# Fitting a helical minibinder to a Vibrio DUF2799 protein

A surface that mixes nonpolar side chains with hydroxyls and charges poses two problems at once. A binder must cover the greasy parts closely, yet leave each polar group with either a partner or access to water. Our target, a DUF2799 domain-containing protein from Vibrio, presents such a site: leucine, valine and tyrosine lie among serine, threonine, glutamate and lysine, spread over helices and loops.

Target sequence: MKKLLWLVLLGGCANIDMPPTGSPSAWQAFGVQQGEQGKLKITQAQMLKQDEQGLMDEQLYQAYSQGYEQGRQQYCQQSAYLLGVSGKYYLGVCDDINIWFRQDYASGRHSTAGEL

Starting minibinder, 94 residues: SDIHLNGKSDETILEMIDKLKDDPENFHSHIISFLKMLDPEISAEKLRLILKASAKLYLEMVKKYPALFTQAQKREFQDLIRKLVAKEQRLAAQ

Folding the sequences together gives this model.
């Protein structure tokens, strides 16, 4: 079960919990979850680097990429102001589709930054 | 009547807020009422804690139960948070 602790264990790409290989639907669902959490998109080069079994292909990456975009669009519908007030980090994934998101996030972040 | 939290620990306050998630159908009305009923003399530090925790929980509930929240409700909550942020800033400046 220890699925995340086997990865590079706290390296720069550590703790990526990838789905089982060979299933486009599983990769699409993984992409949706990553995008919905506002995580940075994993590049195809990064995925190939972590594909120890050599099973990653263009079909699986395109499924991931489609899911990621779906999840990212959903993530970017939330209030950036409230995200900033909450103190959660914003990794910038909405900047290209909503040029106001970072400014609204910063406004919320500054509103409750007194403890930091 | 007012909710008096200045004498409560941070952990107790955070637990009170977190319990609102236990009733998703009524969560919006409950967190709005909670925030509106805060003691007018609440400290800036307690208000800041409450605002951060409330904003965090609201976003989590909208994500988990998107069909339970209208756009009007989301605007109402954001507007209330903005008003309370302005209050916190005034209290902190005293």
């Amino acid at each position: 079960m220890k699925k995340l602790l086997w990865l590079v264990l706290l390296g720069g790409c550590a703790n990526i919990d990838m789905p089982p290989t060979g299933s486009p639907s599983a990769w699409q669902a993984f992409g949706v979850q990553q995008g919905e959490q506002g995580k940075l998109k994993i590049t195809q080069a990064q995925m190939l680097k972590q594909d120890e079994q050599g099973l990653m292909d263009e079909q699986l990456y395109q499924a991931y990429s489609q899911g990621y975009e779906q999840g990212r669009q959903q993530y970017c519908q939330q209030s950036a102001y409230l995200l900033g007030v909450s103190g959660k980090y914003y990794l910038g994934v909405c900047d290209d589709i909503n040029i106001w998101f970072r400014q609204d996030y910063a406004s919320g972040r500054h509103s409750t930054a007194g403890e930091l | 009547s007012d909710i008096h939290l200045n004498g409560k620990s941070d952990e107790t306050i955070l637990e009170m807020i977190d319990k609102l998630k236990d009733d998703p159908e009524n969560f919006h009305s409950h967190i709005i009422s909670f925030l509106k009923m805060l003691d007018p003399e609440i400290s800036a530090e307690k208000l800041r804690l409450i605002l951060k925790a409330s904003a965090k929980l609201y976003l989590e509930m909208v994500k988990k139960y998107p069909a339970l929240f209208t756009q009007a409700q989301k605007r109402e909550f954001q507007d209330l948070i903005r008003k309370l942020v302005a209050k916190e800033q005034r209290l902190a400046a005293q």

Every structure and outcome here is computed, and none has been confirmed by experiment.

The binder meets the target with its third and fourth helices. We compare each mutant with the template, meaning the best design so far, which at first is the starting sequence.

## 1. Leu59→Ile

This mutant comes out behind in the prediction, so Leu59 stays. In binder helix 3, the leucine rests against target Leu82 and Leu83. Isoleucine reaches both too, but binder Lys63 loses its contact with target Glu36, including a hydrogen bond to the backbone. The two side chains are isomers, so moving the branch nearer the main chain probably changes how the helix sits.

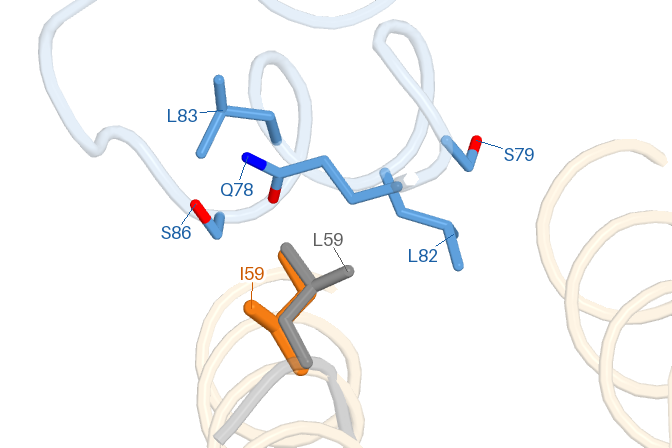
Leu59→Ile near target Leu82 and Leu83, with the old side chain in gray, the new one in orange and target residues in blue. Here and below, any dashes link polar atoms that lie close in one sampled model; a bond that most other predictions lack is treated as absent in the text.

## 2. Ala55→Val

Valine puts the design far behind in the prediction and is dropped. Binder Ala55, one turn earlier in helix 3, lies against target Val85 and Ser86. With valine, the binder cannot be placed reliably on the target. A reasonable inference is that this spot has no room for two more methyl groups.

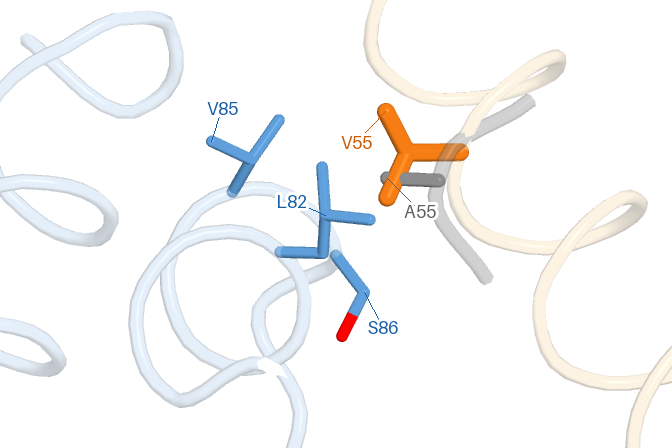
Ala55→Val beside target Leu82, Val85 and Ser86.

## 3. Gln78→Glu

The glutamate mutant comes out ahead in the prediction and becomes the template. Binder Gln78, in helix 4, hydrogen-bonds to target Ser79 and leans on target Tyr81, and glutamate keeps both interactions. Shape hardly changes, but a neutral amide becomes a charged carboxylate, which may accept that hydrogen bond more readily.

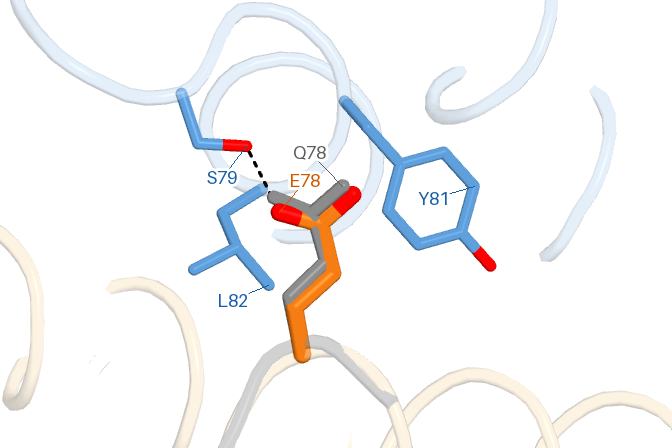
Gln78→Glu with target Ser79, Tyr81 and Leu82.

## 4. Leu59→Phe

The prediction places this mutant far behind, and leucine is retained. The template has binder Leu59 seated on target Leu82 and Leu83, whereas the mutant yields no dependable arrangement of the two chains. Phenylalanine is amply hydrophobic, so the likely trouble is its large, rigid ring.

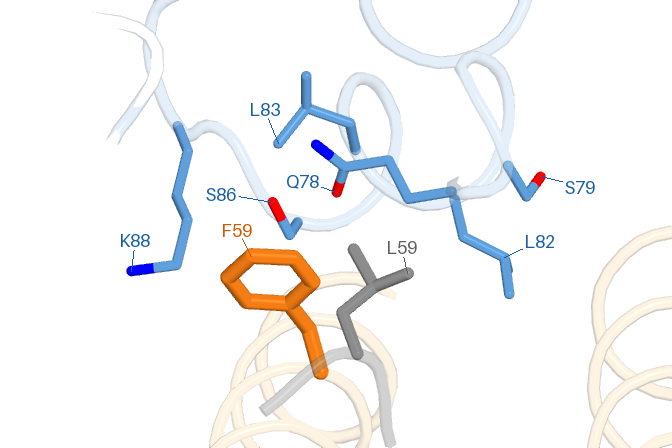
Leu59→Phe among target residues including Leu82, Leu83 and Ser86.

## 5. Ala55→Leu

With leucine at position 55, the design falls far behind in the prediction, and alanine remains. As with valine, the fit against target Val85 and Ser86 gives way to a complex too uncertain to interpret. Because the two replacements branch at different carbons, their shared result points to size more than branching.

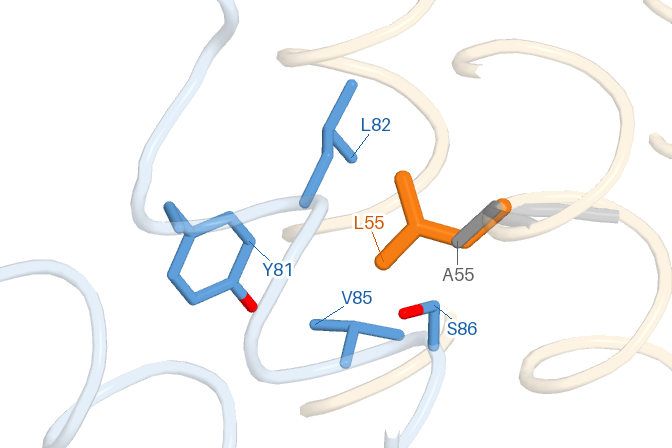
Ala55→Leu, laid onto the earlier design's pose, near target Leu82, Val85 and Ser86.

## 6. Lys63→His

Histidine moves the design ahead in the prediction and joins Glu78 in the template. Binder Lys63, in helix 3, donates a hydrogen bond to the backbone of target Glu36, while histidine lies against that residue without the bond. Perhaps a compact ring with fewer rotatable bonds costs less to hold in place. Giving up a hydrogen bond need not set a design back.

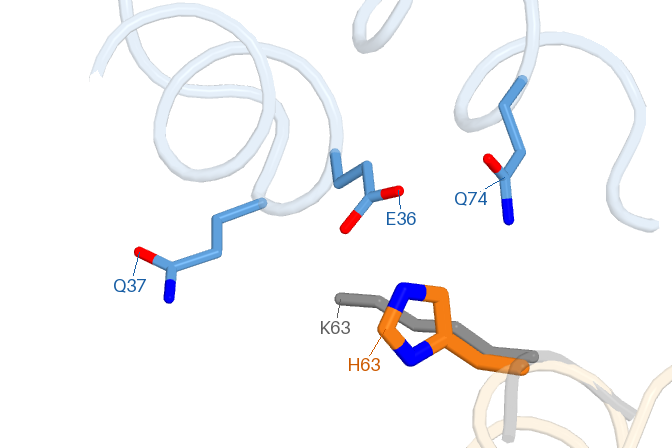
Lys63→His near target Glu36, Gln37 and Gln74.

## 7. Gln89→Lys

This swap leaves the prediction about level and is not adopted. Binder Gln89, in helix 4, only grazes target Ser111, and lysine makes fuller contact with it. Whatever that contact offers may be offset by the cost of ordering a flexible side chain.

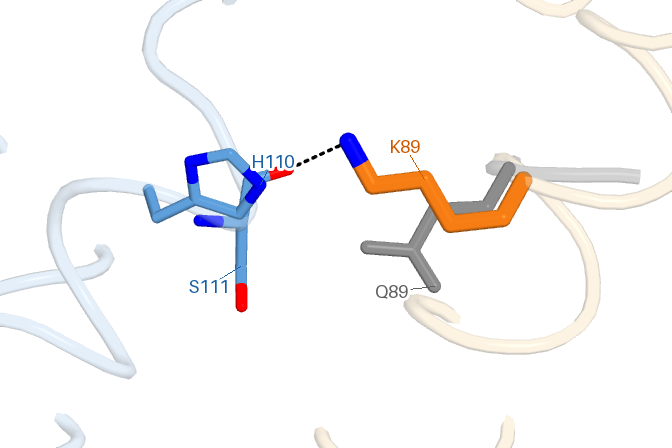
Gln89→Lys beside target His110 and Ser111.

## 8. Leu59→Arg

Arginine comes out far behind in the prediction, leaving the template unchanged. It preserves the contacts with target Leu82 and Leu83 and even adds a hydrogen bond to target Gln78. That bond presumably cannot repay the cost of pressing a bulky, charged group against nonpolar residues. Together with isoleucine and phenylalanine, this suggests that position 59 is sensitive to both shape and polarity.

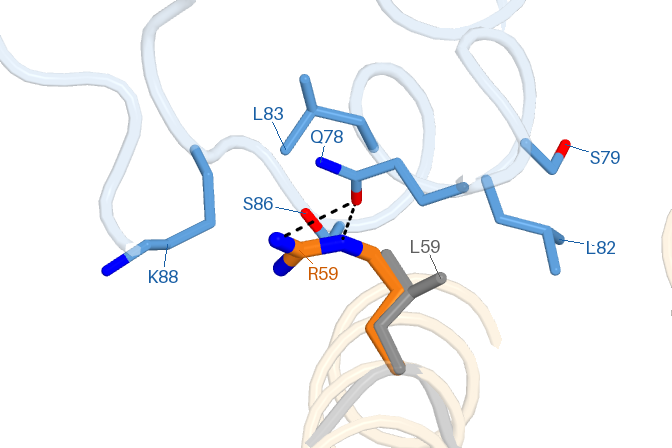
Leu59→Arg with target Gln78, Leu82 and Leu83.

## 9. Glu45→Arg

The charge reversal comes out ahead in the prediction, so the template now carries Arg45, His63 and Glu78. Binder Glu45, in helix 3, has no lasting contact with the target, but arginine reaches target Leu116. Its longer side chain appears to extend the interface. A positive charge may also suit nearby target Glu115, although no salt bridge is seen.

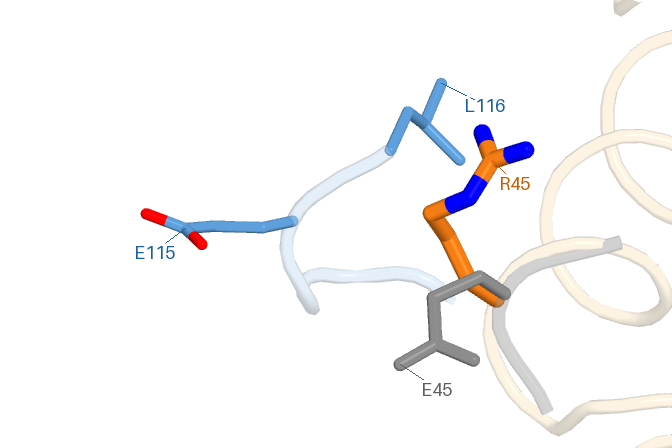
Glu45→Arg near target Glu115 and Leu116.

## 10. Lys52→Val

Here the mutant lands behind in the prediction, and lysine is kept. Binder Lys52, in helix 3, lies along target Thr112 and Leu116. Valine holds on to Thr112 and picks up target Ser86, but no longer reaches Leu116. Lysine's methylene groups make a useful nonpolar surface, so lost reach is a plausible cause, though the swap also removes a charge.

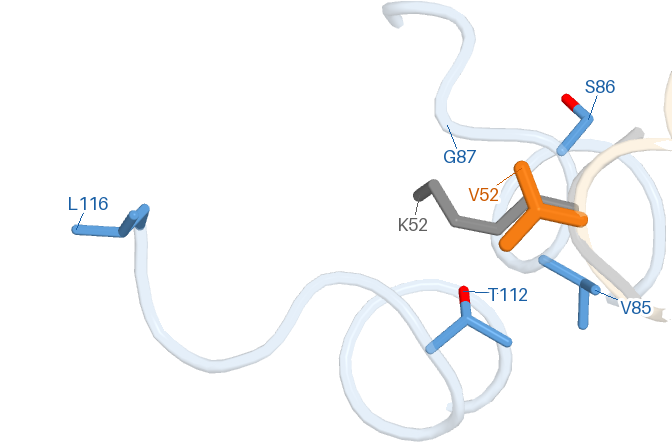
Lys52→Val among target residues including Ser86, Thr112 and Leu116.

## 11. Leu51→Met

Methionine finishes roughly even with the template in the prediction and is left out. Binder Leu51, in helix 3, skims target Val85 and Thr112, while methionine settles more fully against Thr112. Either nonpolar side chain seems adequate at this marginal position.

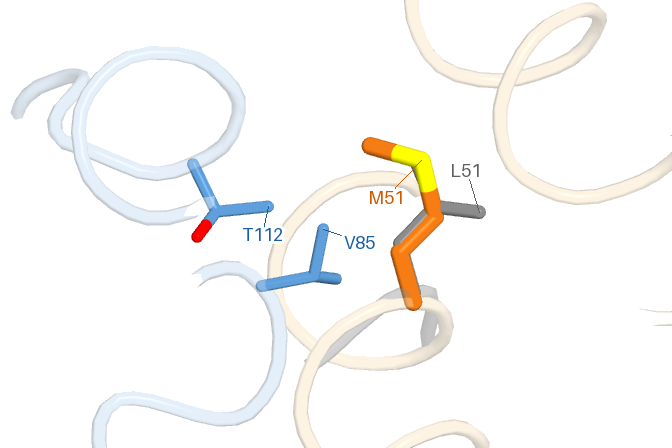
Leu51→Met beside target Val85 and Thr112.

## 12. Ile81→Phe

This swap sends the design far behind in the prediction, so isoleucine stays. From helix 4, binder Ile81 covers target Leu82 and Val85, part of the patch that binder Ala55 and Leu59 meet from helix 3. The mutant has no trustworthy placement on the target. The ring probably overfills the space where the two helices converge on that patch.

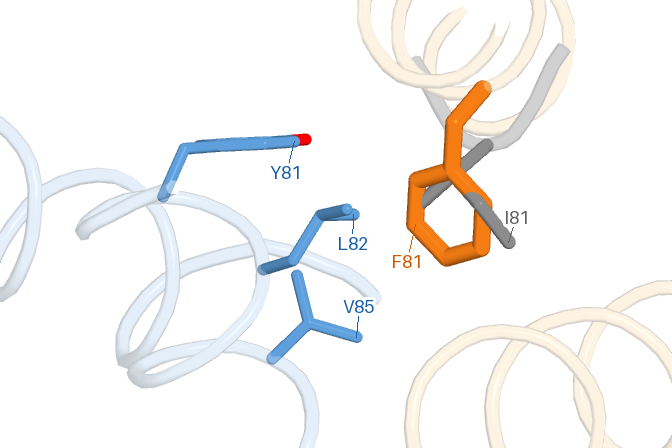
Ile81→Phe with target Tyr81, Leu82 and Val85.

## 13. Ala44→Pro

The prediction is essentially unchanged, and proline is not carried forward. Neither residue makes persistent contact with the target, although binder Arg48 loses touch with target Thr112 in the mutant. Proline lacks the amide hydrogen that helices rely on, but position 44 lies near the start of helix 3, where that is likely to matter least.

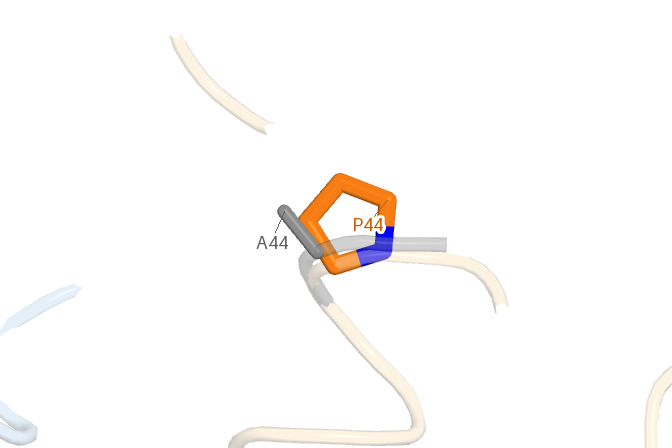
Ala44→Pro, with no target residue close enough to be drawn.

## 14. His63→Lys

Restoring lysine puts the design behind in the prediction, and His63 is retained. Histidine sits against target Glu36, whereas lysine now scarcely reaches it and does not recover its earlier hydrogen bond. The preference for histidine thus holds in both directions, with and without binder Arg45.

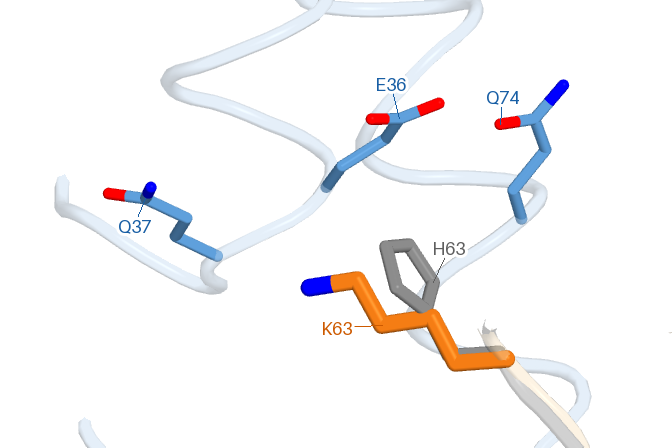
His63→Lys near target Glu36, Gln37 and Gln74.

## 15. Val85→Leu

Leucine at binder position 85 comes out behind in the prediction and is set aside. The original valine, in helix 4, touches target Ser111. Leucine also reaches the target's own Val85, and binder Lys52 and Lys56 gain contact with target Ser86. These additions do not explain the setback, though they could reflect a less favorable seating around the larger side chain.

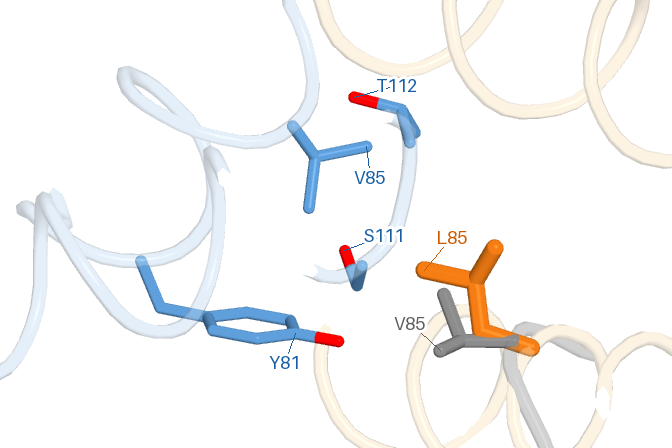
Binder Val85→Leu with target Tyr81, Val85, Ser111 and Thr112.

## 16. Lys56→Ala

The shortened mutant stays about level in the prediction, and the template keeps lysine. Binder Lys56, in helix 3, runs alongside target Lys88, while alanine merely brushes that residue and target Ser86. Meanwhile target Leu82 gains contact with binder Ala55 and loses it with binder Glu78. The lysine pairing apparently contributes little, perhaps because like charges offset the packing.

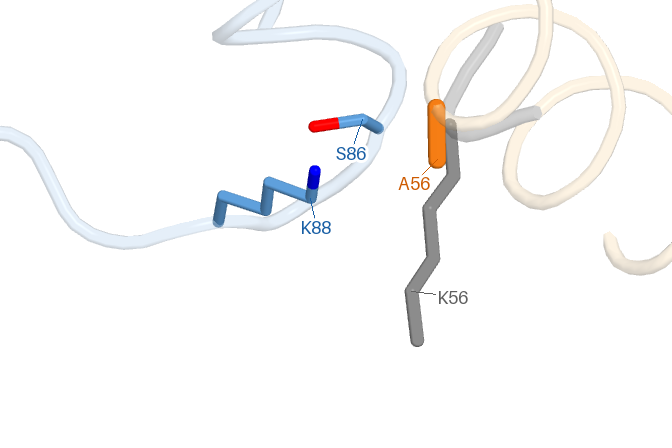
Lys56→Ala beside target Ser86 and Lys88.

## 17. Gln89→Thr

Threonine makes no clear difference in the prediction, so glutamine remains. The faint contact with target Ser111 disappears, and elsewhere binder His63 gains a hydrogen bond to target Gln74. Since glutamine, lysine and threonine all fare alike, position 89 seems to bear little of the interface.

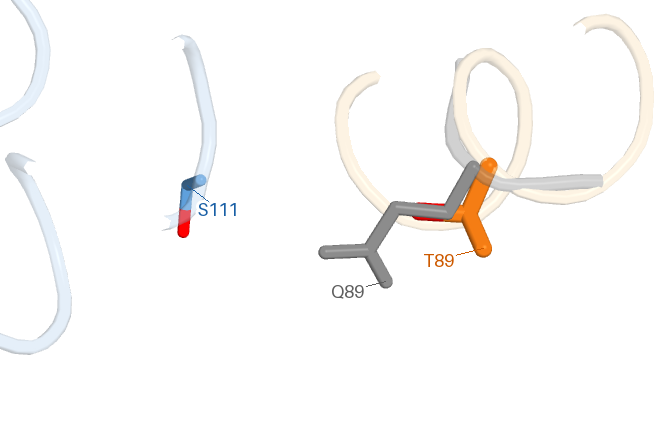
Gln89→Thr near target Ser111.

## 18. Glu88→Tyr

This mutant comes out on a par with the template in the prediction and is not taken up. Binder Glu88, in helix 4, makes glancing contact with target Ser111, and tyrosine only lightly touches Ser111 and Thr112. Binder Arg48 gains a hydrogen bond to the backbone of target Thr112, with no evident benefit. The ring probably stays too exposed to add much.

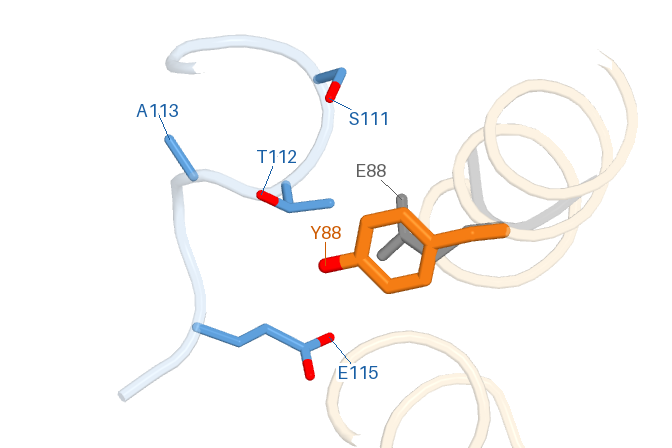
Glu88→Tyr with target Ser111, Thr112, Ala113 and Glu115.

## The resulting design

The best design of the series carries Glu45→Arg/Lys63→His/Gln78→Glu. It comes out far ahead of the start in the prediction, and its interface is modelled with confidence.

Final sequence: SDIHLNGKSDETILEMIDKLKDDPENFHSHIISFLKMLDPEISARKLRLILKASAKLYLEMVHKYPALFTQAQKREFEDLIRKLVAKEQRLAAQ

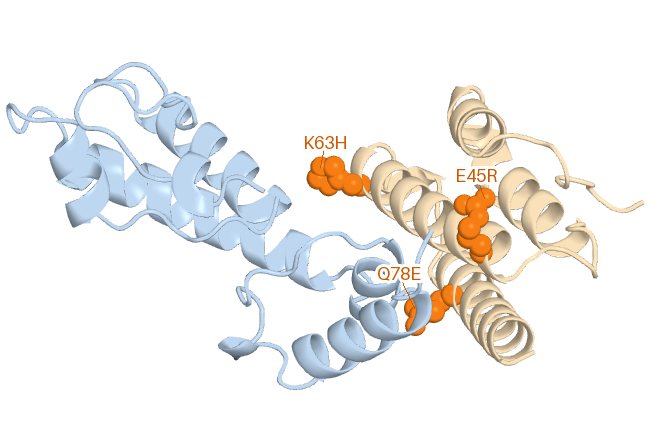
The whole final complex, with the target in pale blue, the binder in pale orange and the side chains that differ from the start as orange spheres.

## What this target wants from a binder

The predictions favor a closely fitted nonpolar center over target Leu82, Leu83 and Val85. On the binder, that means a tiny alanine at 55, leucine at 59 and isoleucine at 81, with valine preferred to leucine at nearby position 85.

Around this center, they favor a carboxylate at binder position 78 for target Ser79, histidine at 63 against target Glu36, and long, positively charged side chains at 45 and 52 that reach target Leu116. In the final model, binder Arg48 also hydrogen-bonds to the backbone of target Gly114 and Glu115, and binder Glu60 forms a salt bridge with target Lys88. Binder Leu49, Phe77 and Arg82 rest on target Leu116, Leu82 and Tyr81, respectively. No mutant tests these five binder residues.

The swaps tried at binder positions 44, 51, 56, 88 and 89 make little predicted difference. What the predictions advise against is extra bulk at 55, phenylalanine at 59 or 81, arginine or a β-branched residue at 59, and a side chain at 52 too short to reach target Leu116.